# Reshaping a nanobody against a PEP-CTERM protein

The target is the PEP-CTERM sorting domain-containing protein from a Burkholderiaceae bacterium.

Target sequence: MFKFRSWVQAGVVALCCWGGAASALQVQFTAVDVVDTTPGSDAWRYDYVASGAFAEFQGFTLIYDRAAYAGLSLTAPPAASAFDPTLAQPDMGLGVDGLLSLTAQRSIGAGESFAFSVGFVHLGVGKPGSQPFELFADDFSITGGGITSAVPEPATTALMLVGLMALGLRARRH

Starting nanobody, numbered sequentially along the chain: QVQLVESGGGLVQPGRSLRLSCAASGYISSIYVMAWYRQAPGKQRELVASILLPTNTRYADSVKGRFTISRDNGKNTVYLQMNSLKPEDTAVYYCNVKRDDYWGQGTQVTVSS

Co-folded model of the target and the binder:
Amino acid sequence: MFKFRSWVQAGVVALCCWGGAASALQVQFTAVDVVDTTPGSDAWRYDYVASGAFAEFQGFTLIYDRAAYAGLSLTAPPAASAFDPTLAQPDMGLGVDGLLSLTAQRSIGAGESFAFSVGFVHLGVGKPGSQPFELFADDFSITGGGITSAVPEPATTALMLVGLMALGLRARRH
Amino acid sequence: QVQLVESGGGLVQPGRSLRLSCAASGYISSIYVMAWYRQAPGKQRELVASILLPTNTRYADSVKGRFTISRDNGKNTVYLQMNSLKPEDTAVYYCNVKRDDYWGQGTQVTVSS
Repeated sequence: MFKFRSWVQAGVVALCCWGGAASALQVQFTAVDVVDTTPGSDAWRYDYVASGAFAEFQGFTLIYDRAAYAGLSLTAPPAASAFDPTLAQPDMGLGVDGLLSLTAQRSIGAGESFAFSVGFVHLGVGKPGSQPFELFADDFSITGGGITSAVPEPATTALMLVGLMALGLRARRH
Repeated sequence: QVQLVESGGGLVQPGRSLRLSCAASGYISSIYVMAWYRQAPGKQRELVASILLPTNTRYADSVKGRFTISRDNGKNTVYLQMNSLKPEDTAVYYCNVKRDDYWGQGTQVTVSS
């Protein structure tokens, strides 16, 4: 009976098509596998860094697919002077996704960055990926949306792997 | 599509209270923003209260301190508690979900002695 939300599909299409102008909000995340001794639990944390302009009482909502996420927690809230967070759990019985909404408590400038972290249990296969988000006005009407972006693997790790390969090739010669 | 059913309206004396309910059913992929609007005869529909689930709320100035919007965490139901009702609160009250595309049929509230 339950279907995937149509705007999640529209959000993916929008990411491809609306990149012509500078995005109002950019949200980057790092997915951290949290070592947890609880059997059958695949605990993770998203560490977010975001930037975008907001007037007071505007904000955005991150959406967590109820089929892939459980047990959401705001493990590191944003600065309270900047954003008021509200968190709702995913619920398969009610057919609702998990939600983290950040409501600006003052004007936030376009060059201002802010950080926050969300813990969760991952129900899906493999590494947890990007989350869609929606922007809202001061009356909560939806004004836009996008998709979060994963932070690329550090160049240091790539350089170390190249170095080990080079050492292996040198050891083979002689 | 979402179906919205408003209930709880009626005729009350000034100073009394009513509680409106809005139950959402059907395709419910985006119920996290819900709102109450009202329309008095001969007037434009106006926003009364909105909620970004579960608890973040906004109110029109004319109802602040008297009306409270809330959600039942175990249901897709949003409430409007209306205290200290005045004759100027007389209107048809409509429930709305995210954007203007989903509306209920409305419930009449009449405040009269």

All structures and effects on binding are computed predictions, not measurements.

## The CDR1 and CDR2 loops

Round 1. With the starting nanobody as the template, what does S30Q+Y32N in CDR1 do?

Prediction: The pair is expected to hurt, and the variant cannot be placed reliably on the target. Binder S30 has no steady partner, but Y32 rests against target L99 and hydrogen-bonds to target E134. Asparagine is probably too short to do both jobs.

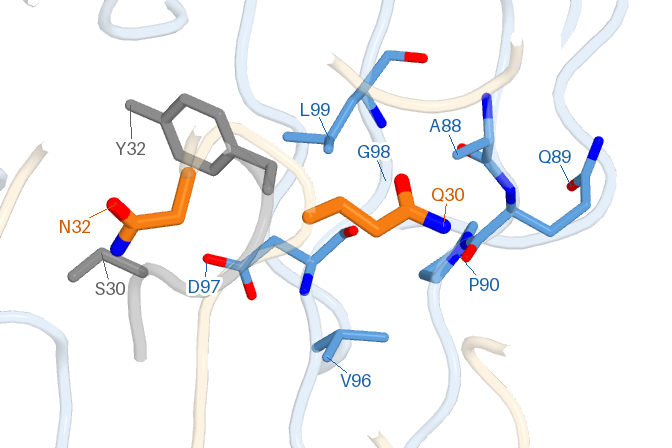
S30Q+Y32N overlaid on the template's pose near target V96, D97 and L99, with old side chains gray, new ones orange and target residues blue. In every panel, a dashed line is a polar contact in that particular model; the text goes by what most predictions agree on, which may be fewer bonds.

Round 2. How does L52Q+L53M in CDR2 fare?

Prediction: It comes out far ahead and becomes the template. Binder Q52 lies against target F136 and F140, as leucine does. Whereas binder L53 only grazes target T86 and L99, M53 settles against target V96 and L99, suggesting that flexible methionine reaches this nonpolar patch better. The pose also shifts: binder Y32 gains packing against target E134, and binder R58 loses its hydrogen bond to the backbone of target F57.

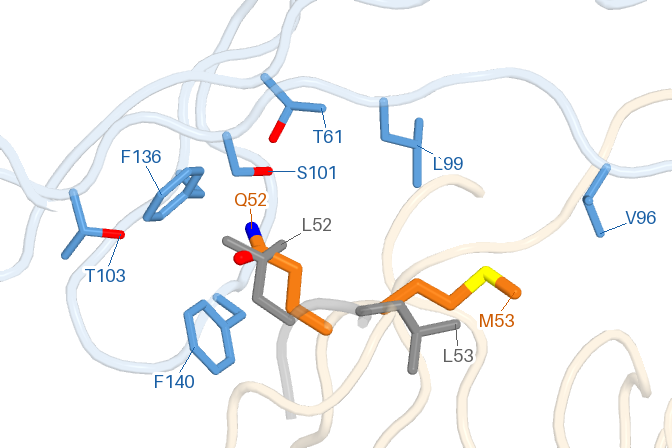
L52Q+L53M with target V96, L99, F136 and F140.

## Around target D139 and F140

Round 3. What follows from S50D+D100L, in CDR2 and CDR3?

Prediction: The variant is far inferior by the score, with no dependable binding mode. Binder S50 hydrogen-bonds to the backbone of target D139, while binder D100 has no lasting contact. A larger, negative side chain beside that target aspartate is the likelier problem.

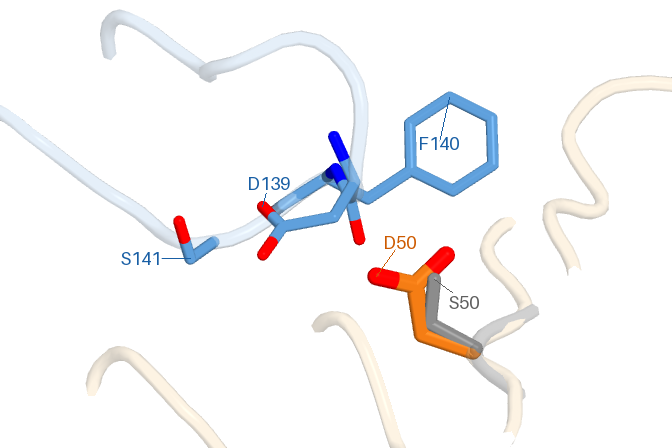
S50D overlaid on the template's pose beside target D139, F140 and S141.

Round 4. What about Y32P+V33I in CDR1, together with D101K in CDR3?

Prediction: These changes are predicted to be strongly deleterious, and no credible complex emerges. Proline removes the tyrosine that contacts target T61, I63, L99 and E134, and may distort the loop. In the template, binder V33 touches target F140 and binder D101 has no steady partner; the effects cannot be separated here.

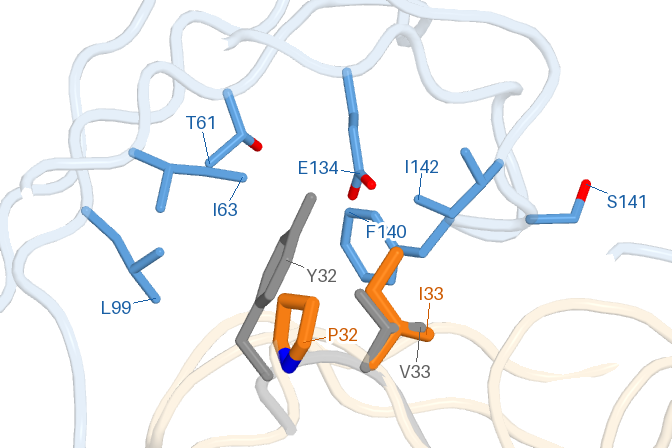
Y32P+V33I overlaid on the template's pose near target T61, I63, L99, E134 and F140.

Round 5. How does V33I+K98P, in CDR1 and CDR3, compare?

Prediction: It is predicted to stabilize the complex and is carried forward. Binder I33 keeps valine's contact with target F140 and extends to target I142, while binder S50 also gains contact with F140. Binder K98 gives up a salt bridge to target D139 and packing against target S141, and proline only brushes the surface. Better nonpolar packing may outweigh those losses.

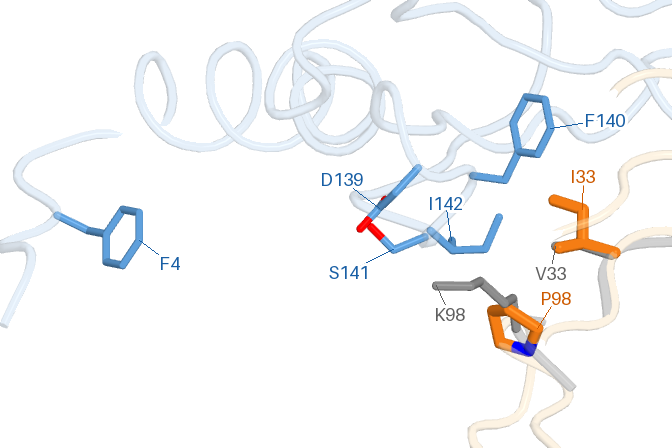
V33I+K98P with target D139, F140, S141 and I142.

## Near target D97 and T86

Round 6. What is the effect of I28S+S30T in CDR1 with N56K in CDR2?

Prediction: The variant falls far behind and finds no reliable placement. In the template, binder I28 has no steady contact, whereas S30 sits against target V96 and D97, hydrogen-bonding to the latter's backbone. Binder N56 hydrogen-bonds to target T86 and touches target F140. Any of the changes could be responsible.

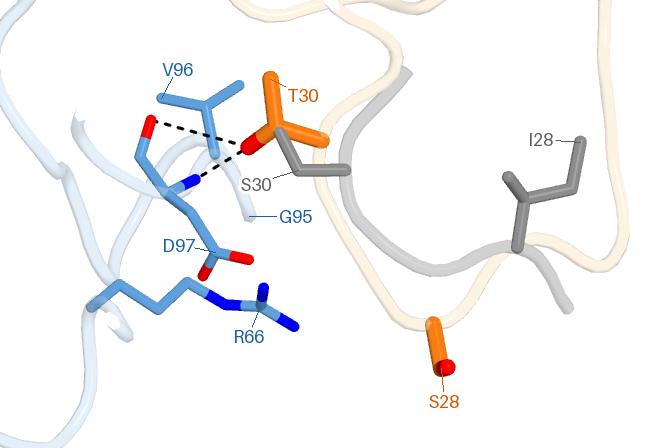
I28S+S30T near target R66, G95, V96 and D97.

Round 7. What happens with just S30T+N56K?

Prediction: This is also expected to hurt greatly, again leaving the binding mode uncertain. The setback therefore does not require I28S. Either threonine's extra methyl group, lysine's length and charge, or their combination appears poorly accommodated.

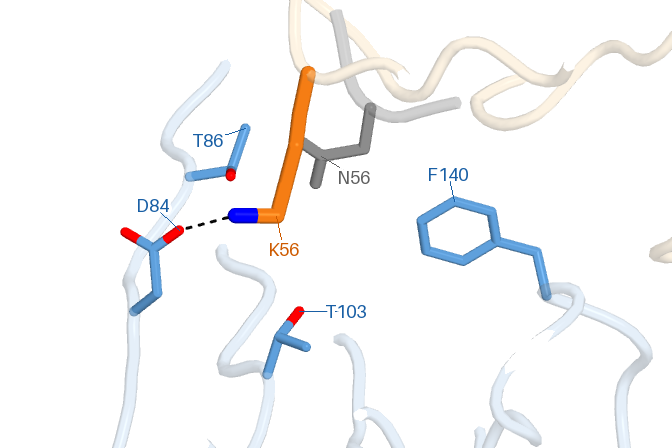
N56K with target D84, T86, T103 and F140.

Round 8. Where does Q52L+N56K, both in CDR2, stand?

Prediction: It is inferior by the score. Binder L52 retains contact with target F136 and F140 and adds target S101. Binder K56 trades the hydrogen bond to target T86 for a salt bridge to target D84, and binder Y32 loses its packing against target E134. A new charge pair need not repay what it displaces.

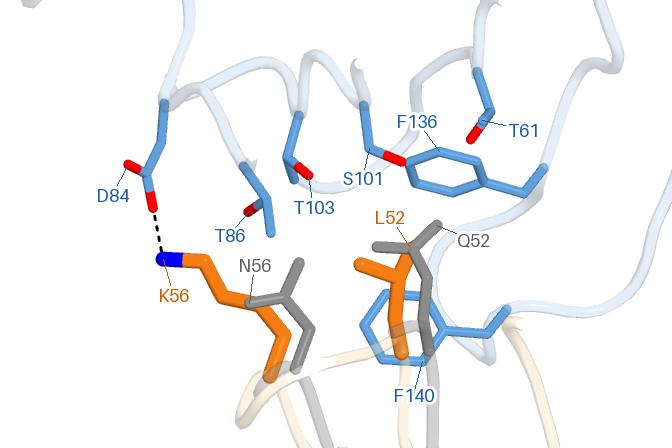
Q52L+N56K with target D84, T86, S101, F136 and F140.

Round 9. And S30T+Q52L, in CDR1 and CDR2?

Prediction: The pair is predicted to be neutral, so the template stays. Binder T30 preserves serine's contacts and adds a hydrogen bond to target D97. Binder L52 again reaches target S101, while binder R58 loses packing against target D139. Since these changes are tolerated together, N56K is the likely liability in rounds 6 to 8.

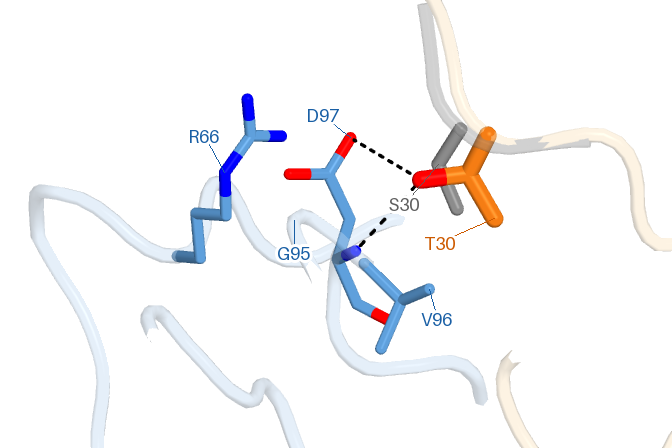
S30T beside target R66, G95, V96 and D97.

Round 10. What does S30G+S50Q, in CDR1 and CDR2, do?

Prediction: It is predicted to destabilize the complex severely, leaving no trustworthy pose. Glycine removes the side chain next to target V96 and D97 and may loosen CDR1. Glutamine may be too long for serine's place against target D139 and F140.

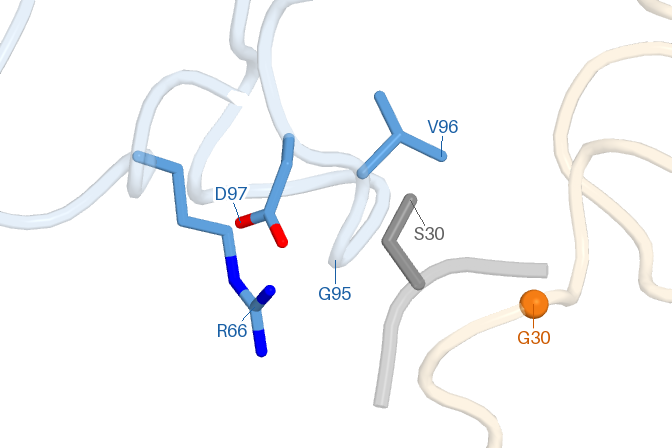
S30G overlaid on the template's pose near target G95, V96 and D97.

Round 11. How does S30T+Q52L+P54E, spanning the same loops, fare?

Prediction: It is superior by the score and becomes the template. Binder T30 and L52 make the same contacts as in round 9, so the difference points to P54E. Proline lies against target T86 and A88, yet glutamate has no steady partner. Binder M53 now meets target T86, perhaps because the loop is freer, but the contacts do not fully explain the gain.

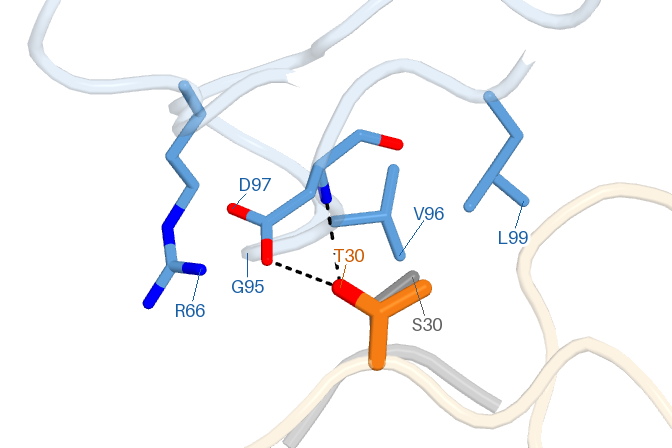
S30T with target R66, V96, D97 and L99.

## Across the face, from target D97 to F140

Round 12. What comes of S50K+T57S+R58Y in CDR2?

Prediction: It comes out far behind. Binder K50 keeps serine's contacts, and binder position 57 still only skims target F140. Binder Y58 loses arginine's packing and backbone hydrogen bond with target D138. The pose shifts, costing binder T30 its contacts with target V96 and the D97 backbone, and parting binder L47 from target D139. Added bulk may push the nanobody out of register.

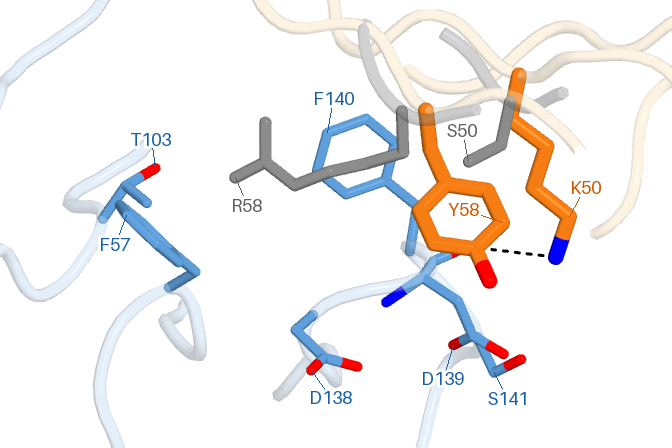
S50K+R58Y with target F57, D138, D139 and F140.

Round 13. What about T30K in CDR1 with P98A+D101Y in CDR3?

Prediction: The combination is expected to hurt badly. Binder K30 touches target I63, abandoning threonine's contacts with target V96 and D97, although binder S29 gains a backbone hydrogen bond to D97. The CDR3 positions make little or no contact before or after, so the long lysine is the leading suspect.

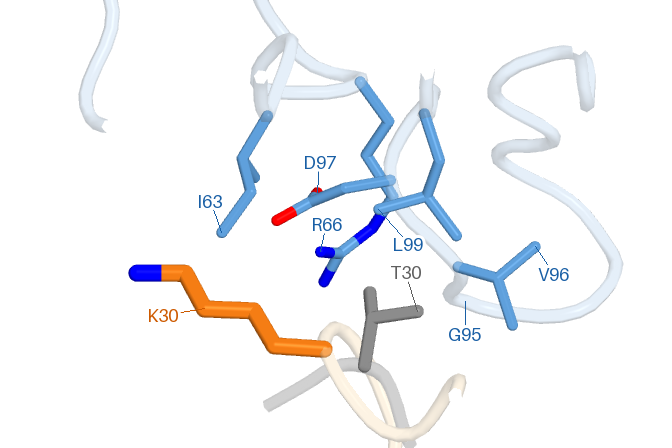
T30K with target I63, R66, V96 and D97.

Round 14. How does I33A+T57N, in CDR1 and CDR2, compare?

Prediction: By the score it is far inferior. Binder A33 still meets target F140, while binder N57 loses threonine's faint touch there. The pose shifts, and despite new contacts from binder M53, N56 and P98, T30 loses its packing against target V96 and its hydrogen bonds to target D97. The nanobody may move to fill the space isoleucine leaves.

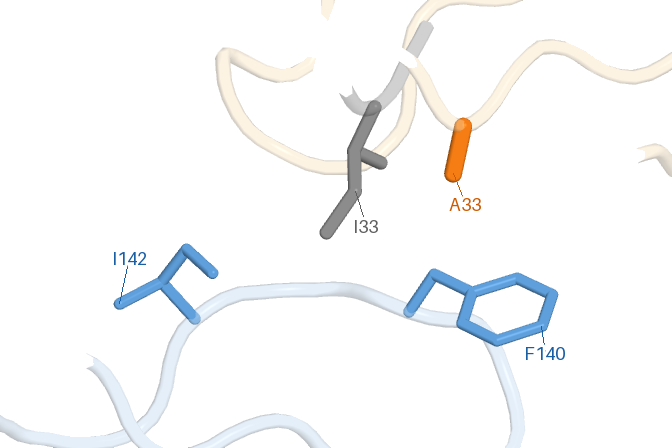
I33A beside target F140 and I142.

Round 15. What is the effect of Y32W+Y102F, in CDR1 and CDR3?

Prediction: It is predicted to be strongly deleterious. Binder W32 still lies against target T61 and L99 but lacks tyrosine's hydrogen bond to target E134, and binder T30 loses contact with target V96. Binder position 102 has no steady partner either way, which suggests that the missing hydroxyl or larger ring at position 32 matters more.

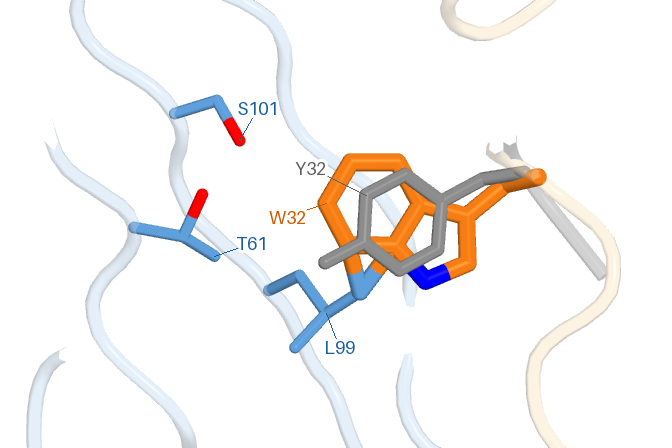
Y32W near target T61, L99 and S101, with the template overlaid on the variant's pose.

## The whole interface

The best design is the template from round 11, which carries S30T+V33I+L53M+P54E+K98P. It comes out far ahead of the start in the prediction, with a confidently modelled interface.

Final sequence: QVQLVESGGGLVQPGRSLRLSCAASGYISTIYIMAWYRQAPGKQRELVASILMETNTRYADSVKGRFTISRDNGKNTVYLQMNSLKPEDTAVYYCNVPRDDYWGQGTQVTVSS

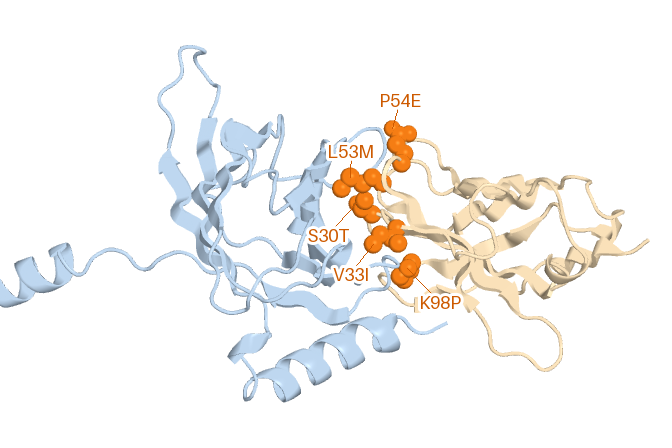
The final complex, with the target pale blue, the binder pale orange and side chains that differ from the start as orange spheres.

The predictions favor a binder that surrounds target F140 while holding the V96–D97 loop. In CDR1, they favor serine or threonine at 30 to bond with target D97, tyrosine at 32 to span target L99 and E134, and a branched nonpolar residue at 33 against target F140.

In CDR2, they favor small S50 and long R58 for hydrogen bonds to the backbone of target D139 and D138, and neutral N56 beside target T86. Leucine or glutamine at 52 suits the target's F136 and F140 rings, methionine at 53 suits target L99, and glutamate is preferred to proline at 54. Binder L47 touches target D139, and binder R99 forms a salt bridge with target E134, but neither is varied.

The predictions disfavor designs with lysine at binder position 30 or 56, glycine at 30, larger residues at 50, alanine at 33, or replacements for Y32 or R58. Each of these comes with other changes, so individual blame remains an inference.